Q: How does a nanobody grip a surface where greasy side chains sit among acids and arginines, without burying charges unpartnered? That is the problem at this mostly helical site on a STAS domain-containing protein from Planctomycetota.

The target is: MRISHEDHGVTSLVALAGDFLEESCEVFKKTVSERFESGIRNIVLDMTGVAVIDSVGLESLLWVNDESTRNSGRFKMVGIGGNVSEALNVTRLVRRFDLEESVESAARSLR

The starting nanobody is: QVQLQESGGGLVQPGGSLRLSCAASGRTSSSYFMGWFRQAPGKGREFVASIALRTDFEDYTDSVKGRFTISRDNAKNTMYLQMNNLKPEDTATYYCARYRFRAGGGGLRRYEHWGQGTQVTVSS

Modelled complex:
Amino acid sequence: MRISHEDHGVTSLVALAGDFLEESCEVFKKTVSERFESGIRNIVLDMTGVAVIDSVGLESLLWVNDESTRNSGRFKMVGIGGNVSEALNVTRLVRRFDLEESVESAARSLR
Amino acid sequence: QVQLQESGGGLVQPGGSLRLSCAASGRTSSSYFMGWFRQAPGKGREFVASIALRTDFEDYTDSVKGRFTISRDNAKNTMYLQMNNLKPEDTATYYCARYRFRAGGGGLRRYEHWGQGTQVTVSS
């Protein structure tokens, strides 16, 4: 899984590409933690490039959501494909996350 | 193979408390979610609470928030549901479940284990 980010103020736009599986989660959490350590409070996660996710990957999203709240910030997700959406539904986590239609919409909502 | 065994159900008066336990036998793995579901007569099985085993992240259905608390003891491989201020509408068979999934690559693959259920009856 490839991870990239672009910081704007206290918001980081983080983009994922590839499979979000257990073996990817350590790198993902490290990347997000580095953003928080640099003063980021809000994460906008672009999952457009994510075709496969497992339960450990989903728990990593819960972790980011919780960490953003602890840092007095918000966590937003965009680009939720059919497979990721199905995973959220079967785990009853759709309402747990703040889903946006686009990165632009997510960024506006954080102003 | 993982087996789940619930205990702690029973008859209790409104306002009372019960603590349900779900003991998992076999290999423990933090790659799973565990949860409580319930089924009242004539109704479908509904979600009550869950805990993510890697992060201890908890979730609750709205009707039990503030009254029920999910927890676990990793050393004993056991999950608990503390149920306080019980109401007649909490009457149901309570099931524990342990589950994980992989979504993508041609569909959703789920791996689920369910307990046998334990009866909770809230009645005066």

A: It needs nonpolar contact alongside well-placed polar groups. Every verdict here on binding, like every structure, is computed rather than measured. Numbering runs sequentially along each chain, not by an antibody scheme. Each design modifies the incumbent, the best so far, and is compared with it.

Q: Does Leu108Ile make this binder stickier to the target?

A: No, it is predicted to be less sticky. In CDR3, Leu108 rests against target Glu86 and Val90. Isoleucine branches closer to the backbone and may fit differently, but this design has no reliable pose to show how.

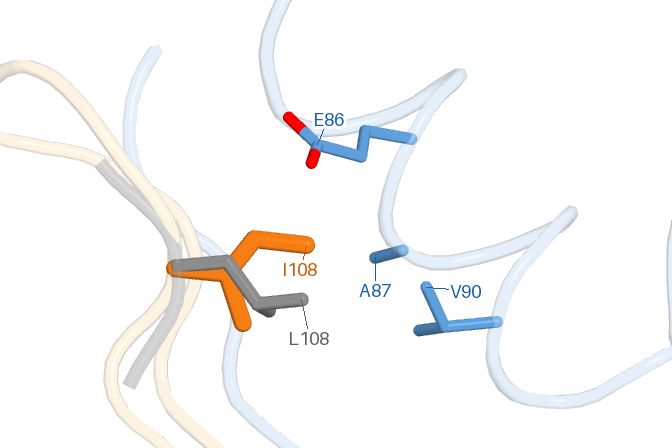
Leu108Ile, with the old side chain gray, the new one orange, and target Glu86, Ala87 and Val90 blue. These views use one predicted model apiece and draw its polar contacts as dashes; a bond that most other predictions lack is treated as absent in the text.

Q: Weaker or stronger: the binder with Phe57Leu, Phe101Tyr and Ala103Trp?

A: Weaker, by prediction. Binder Phe57 touches target Leu62 and Arg96, Phe101 lies against a patch including target Leu58, Ala87 and Thr91, and Ala103 meets target Asn83. The two enlarged side chains may crowd the interface, though their placement is uncertain.

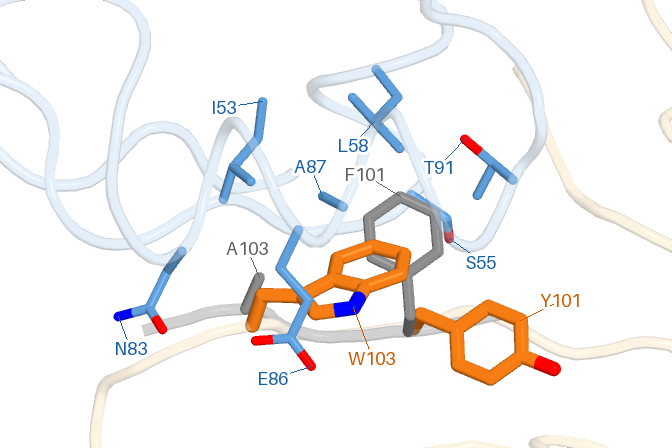
Ala103Trp and Phe101Tyr, with target Ile53, Leu58, Asn83 and Ala87.

Q: Up, down or flat: how does Phe57Leu alone affect binding?

A: Predicted binding goes down. No dependable pose emerges, but leucine may be unable to span target Leu62 and Arg96 as this CDR2 ring does.

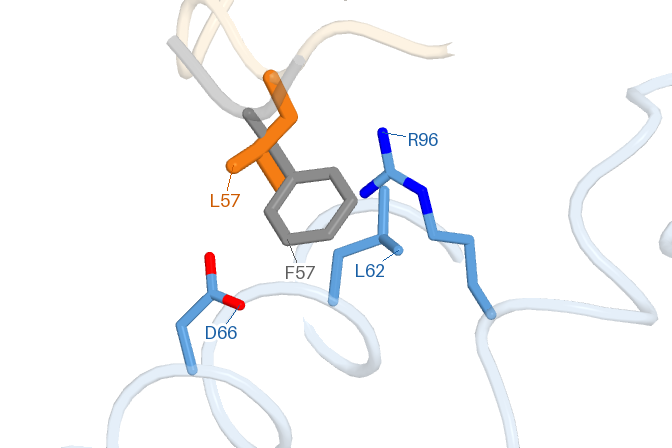
Phe57Leu, with target Leu62, Asp66 and Arg96.

Q: Does Arg109Gly make the binder stickier?

A: No, far less sticky in the prediction. Binder Arg109 has no lasting contact with the target, so contacts don't explain this. Glycine may loosen CDR3.

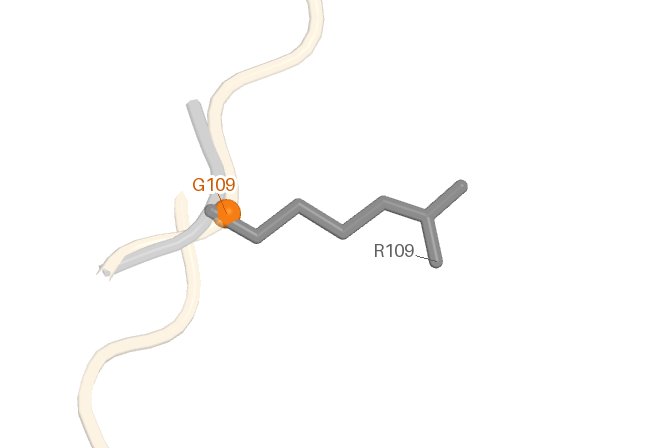
Arg109Gly, with no target residue close enough to draw.

Q: Weaker or stronger with Thr55Asn, Phe101Leu and Leu108Lys?

A: Much weaker, as modelled. Binder Thr55 hydrogen-bonds to target Glu59, while Phe101 and Leu108 cover target Leu58 and Val90 respectively. All could be disturbed, but the new arrangement is unclear and the blame cannot be divided.

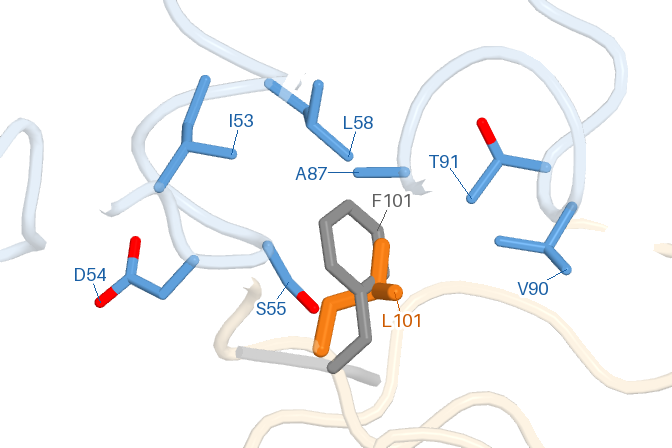
Phe101Leu, with target Ser55, Leu58, Ala87 and Thr91.

Q: Up, down or flat with Ala103Ser?

A: Sharply down, by prediction. Binder Ala103 makes a backbone-to-backbone hydrogen bond with target Ile53 and touches target Asn83. The serine design has no trustworthy pose, but this spot may prefer a plain methyl, since a hydroxyl is costly to bury.

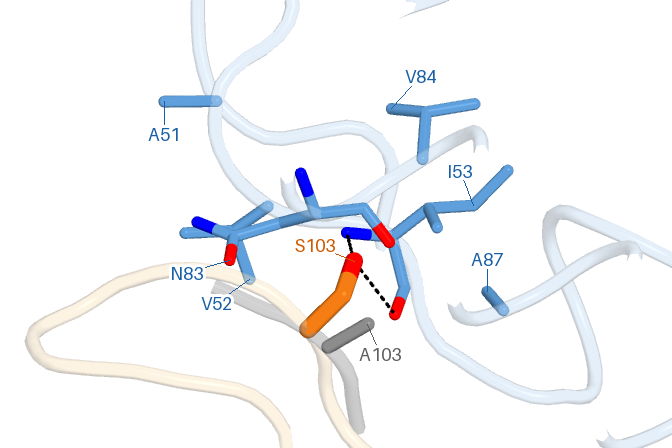
Ala103Ser, with target Ile53, Asn83 and Ala87.

Q: Does Phe57Tyr make it stickier?

A: Yes, it is predicted to be stickier, and becomes the incumbent. The ring keeps target Leu62 and Arg96 and adds Leu93. Elsewhere, binder Phe33 reaches target Thr91, and binder Asp59 forms a salt bridge with target Arg92. A ring with a polar tip plausibly suits this mix of leucines and arginines.

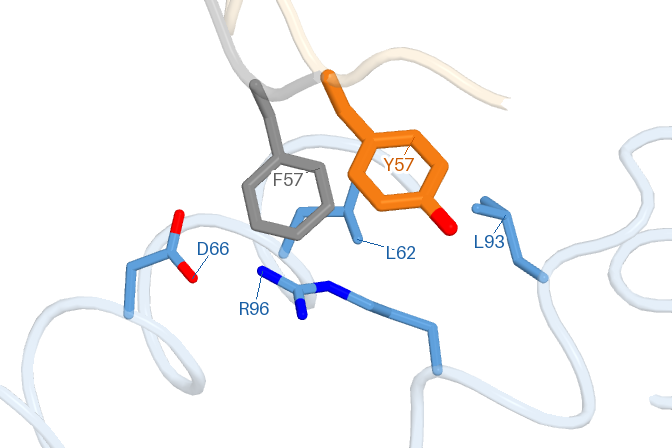
Phe57Tyr, with target Leu62, Leu93 and Arg96.

Q: Weaker or stronger with Ser30Pro?

A: Neither: computed binding is about the same, and the incumbent stays. Serine and proline at this CDR1 position both merely graze target Glu59, so little seems to be at stake.

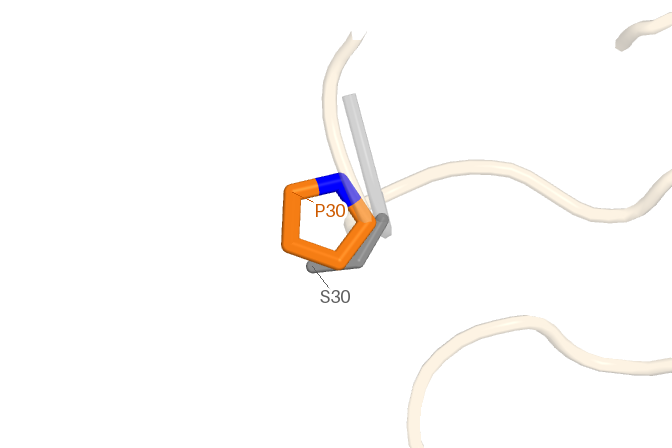
Ser30Pro, with no target residue near enough to draw.

Q: Up, down or flat with Tyr57Asp, Asp59Glu and Leu108Val?

A: Far down in the prediction, with no settled pose. The binder gives up its ring against target Leu62, Leu93 and Arg96, lengthens the acid paired with target Arg92, and shortens the side chain on target Glu86 and Val90. Any of these could contribute.

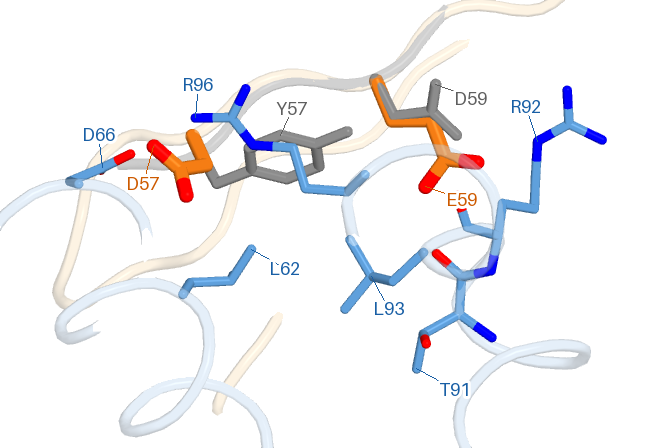
Tyr57Asp and Asp59Glu laid onto the incumbent's pose, with target Leu62, Arg92, Leu93 and Arg96.

Q: Do Leu53Val, Ala103Gly and Leu108Pro make it stickier?

A: No, it is expected to be far less sticky. Binder Leu53 only brushes target Glu59, whereas Ala103 and Leu108 hold CDR3 against target Ile53 and Val90. Glycine adds flexibility and proline restricts the backbone, so the loop may change shape, though no reliable pose confirms it.

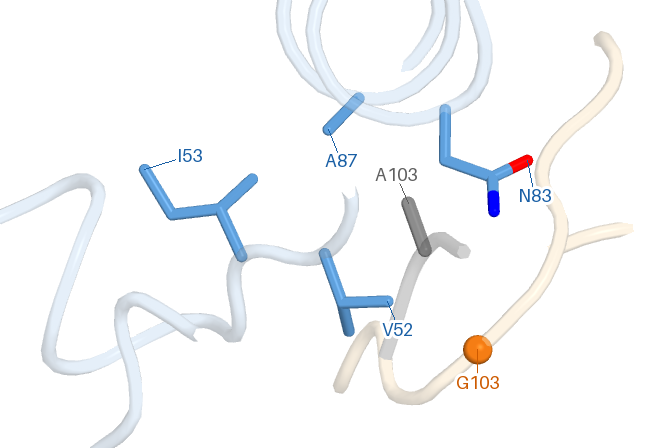
Ala103Gly, with target Val52, Ile53, Asn83 and Ala87.

Q: Weaker or stronger with Arg54Asn, Phe101Ile and Leu108Ile?

A: Stronger, by prediction, and all three pass into the new incumbent. Binder position 54 gives up a salt bridge to target Glu22 and contact with Val56, but as asparagine adds a hydrogen bond to target Glu59. Binder Ile101 keeps most of the ring's contacts and adds a hydrogen bond to target Ser55, while Ile108 adds target Ala87. In CDR1, Ser30 takes over Ser31's hydrogen bond to target Glu22, and Ser31 now meets target Val56 and Glu59.

Leu108Ile alone is unfavorable in the starting design, so either its surroundings now suit it or the other replacements outweigh it.

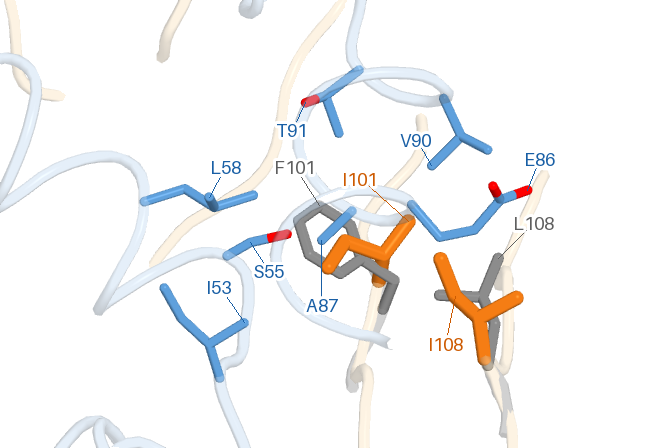
Phe101Ile and Leu108Ile, with target Ser55, Leu58, Ala87 and Val90.

Q: Up, down or flat with Arg100Glu?

A: Down, as computed. Either binder residue only skims target Ser55, so contacts offer no explanation. The added negative charge may be unwelcome near the target's acids.

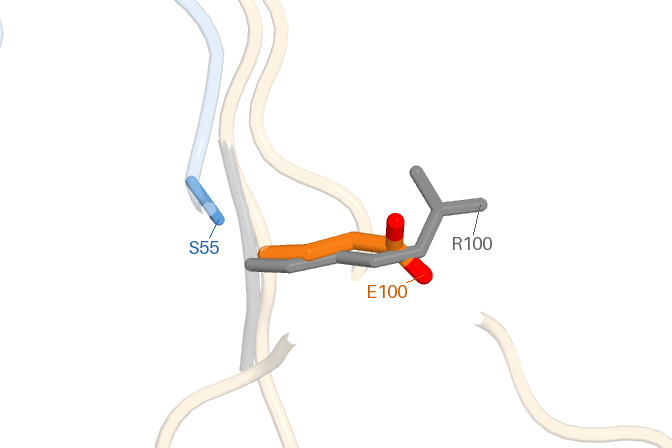
Arg100Glu, with target Ser55.

Q: Do Ser30Ile, Ile101Leu and Arg102Lys make it stickier?

A: No, far less sticky, as modelled. Binder Ile30 loses the hydrogen bond to target Glu22. Leu101 keeps its bonds to target Ser55 but lets go of Asp54 and Ala87, and binder Ile108 loses target Val90. Lys102 retains arginine's contacts with target Leu21, Val52 and Asp54. That casts suspicion on the first two replacements, though neither is isolated.

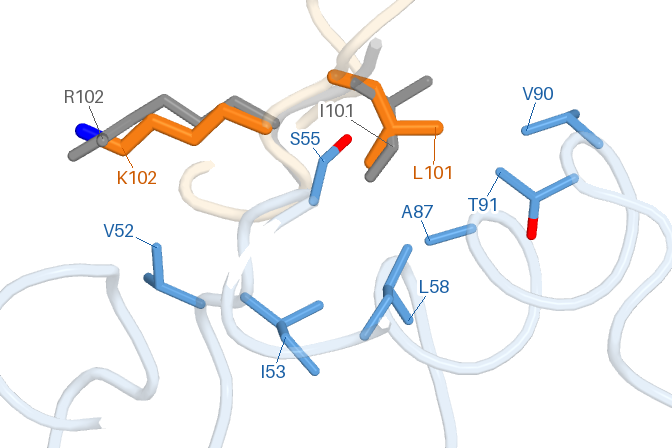
Ile101Leu and Arg102Lys, with target Val52, Ser55, Leu58 and Ala87.

Q: Weaker or stronger with Tyr32Thr, Asn54Tyr and Ile108Asn?

A: Predicted binding is much weaker. Binder Tyr32 hardly reaches target Glu59, but Asn54 hydrogen-bonds to it, and Ile108 covers target Glu86, Ala87 and Val90. Bulk at 54 or polarity at 108 could be responsible; the pose is too uncertain to tell.

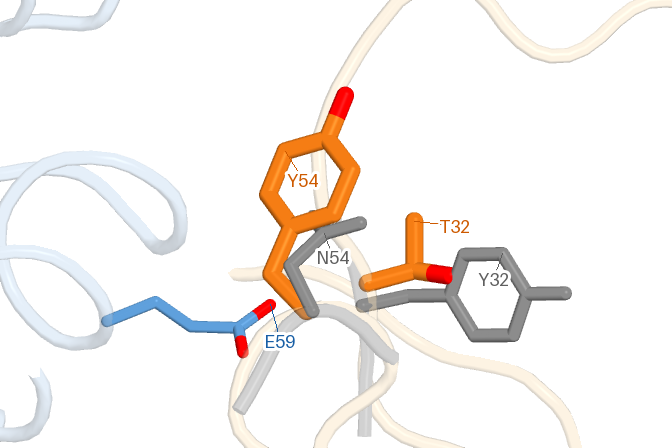
Asn54Tyr and Tyr32Thr, with target Glu59.

Q: Up, down or flat with Ala52Leu?

A: Up in the prediction, making this the incumbent. Both side chains touch target Glu59. Binder Ser31 gains close contact with that glutamate, as binder Asp59 does with target Arg92. Meanwhile, binder Leu53 and Asn54 lose backbone hydrogen bonds to Glu59, and Phe33 leaves target Leu62. Leucine may fill space better, but this mixed exchange doesn't clearly explain the gain.

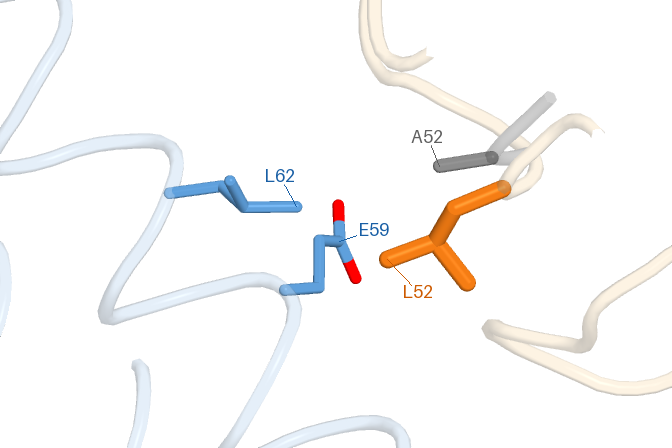
Ala52Leu, with target Glu59 and Leu62.

Q: Does Arg110Pro make it stickier?

A: No, it is predicted to be far less sticky. A glancing contact with target Val90 disappears, and binder Ile101 loses target Asp54. New contacts form in CDR2, including a salt bridge from binder Asp56 to target Arg96, but apparently don't compensate. Proline may distort CDR3.

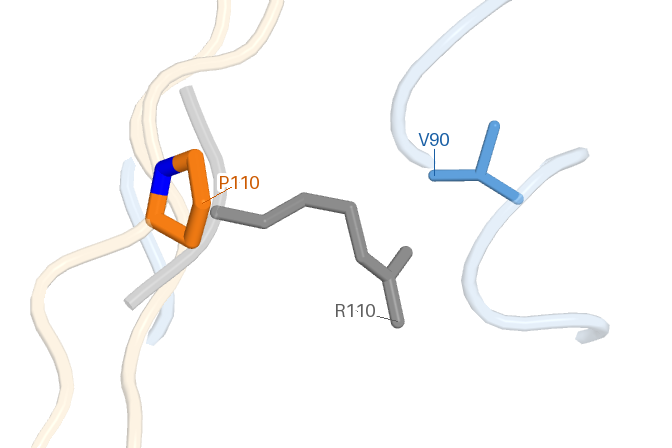
Arg110Pro, with target Val90.

Q: Which design comes out best overall?

A: The one carrying Ala52Leu, Arg54Asn, Phe57Tyr, Phe101Ile and Leu108Ile, which is predicted to bind far better than the start.

Its sequence is: QVQLQESGGGLVQPGGSLRLSCAASGRTSSSYFMGWFRQAPGKGREFVASILLNTDYEDYTDSVKGRFTISRDNAKNTMYLQMNNLKPEDTATYYCARYRIRAGGGGIRRYEHWGQGTQVTVSS

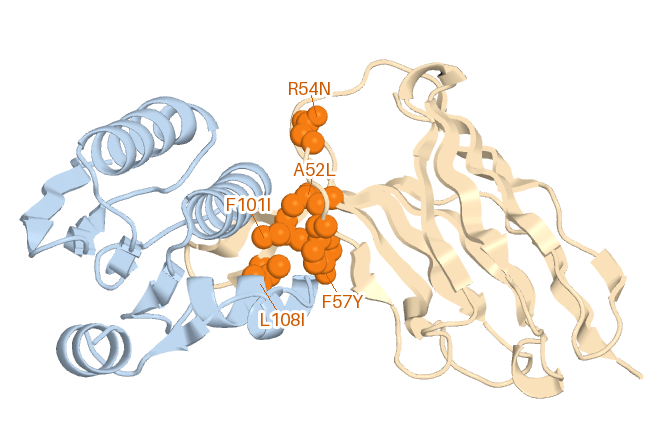
The whole final complex, with the target pale blue, the binder pale orange, and side chains that differ from the start as orange spheres.

Q: What does this target want from a binder?

A: The predictions favor a CDR3 whose backbone at 101 and 103 pairs with target Ser55 and Ile53. Alanine suits 103, and Arg102 lies over target Leu21, Val52 and Asp54. Nonpolar side chains at 101 and 108 cover target Leu58, Thr91, Ala87 and Val90, with the two isoleucines supported only together and alongside Asn54.

In CDR2, they favor an aromatic ring at 57, preferably tyrosine, against target Leu62, Leu93 and Arg96, and leucine at 52 beside target Glu59. The best design also pairs binder Asp59 with target Arg92, and binder Ser30 with target Glu22.

They disfavor losing the ring at 57, serine at 103, glutamate at 100, glycine at 109 and proline at 110, even though the arginines at those last three positions make little or no contact with the target.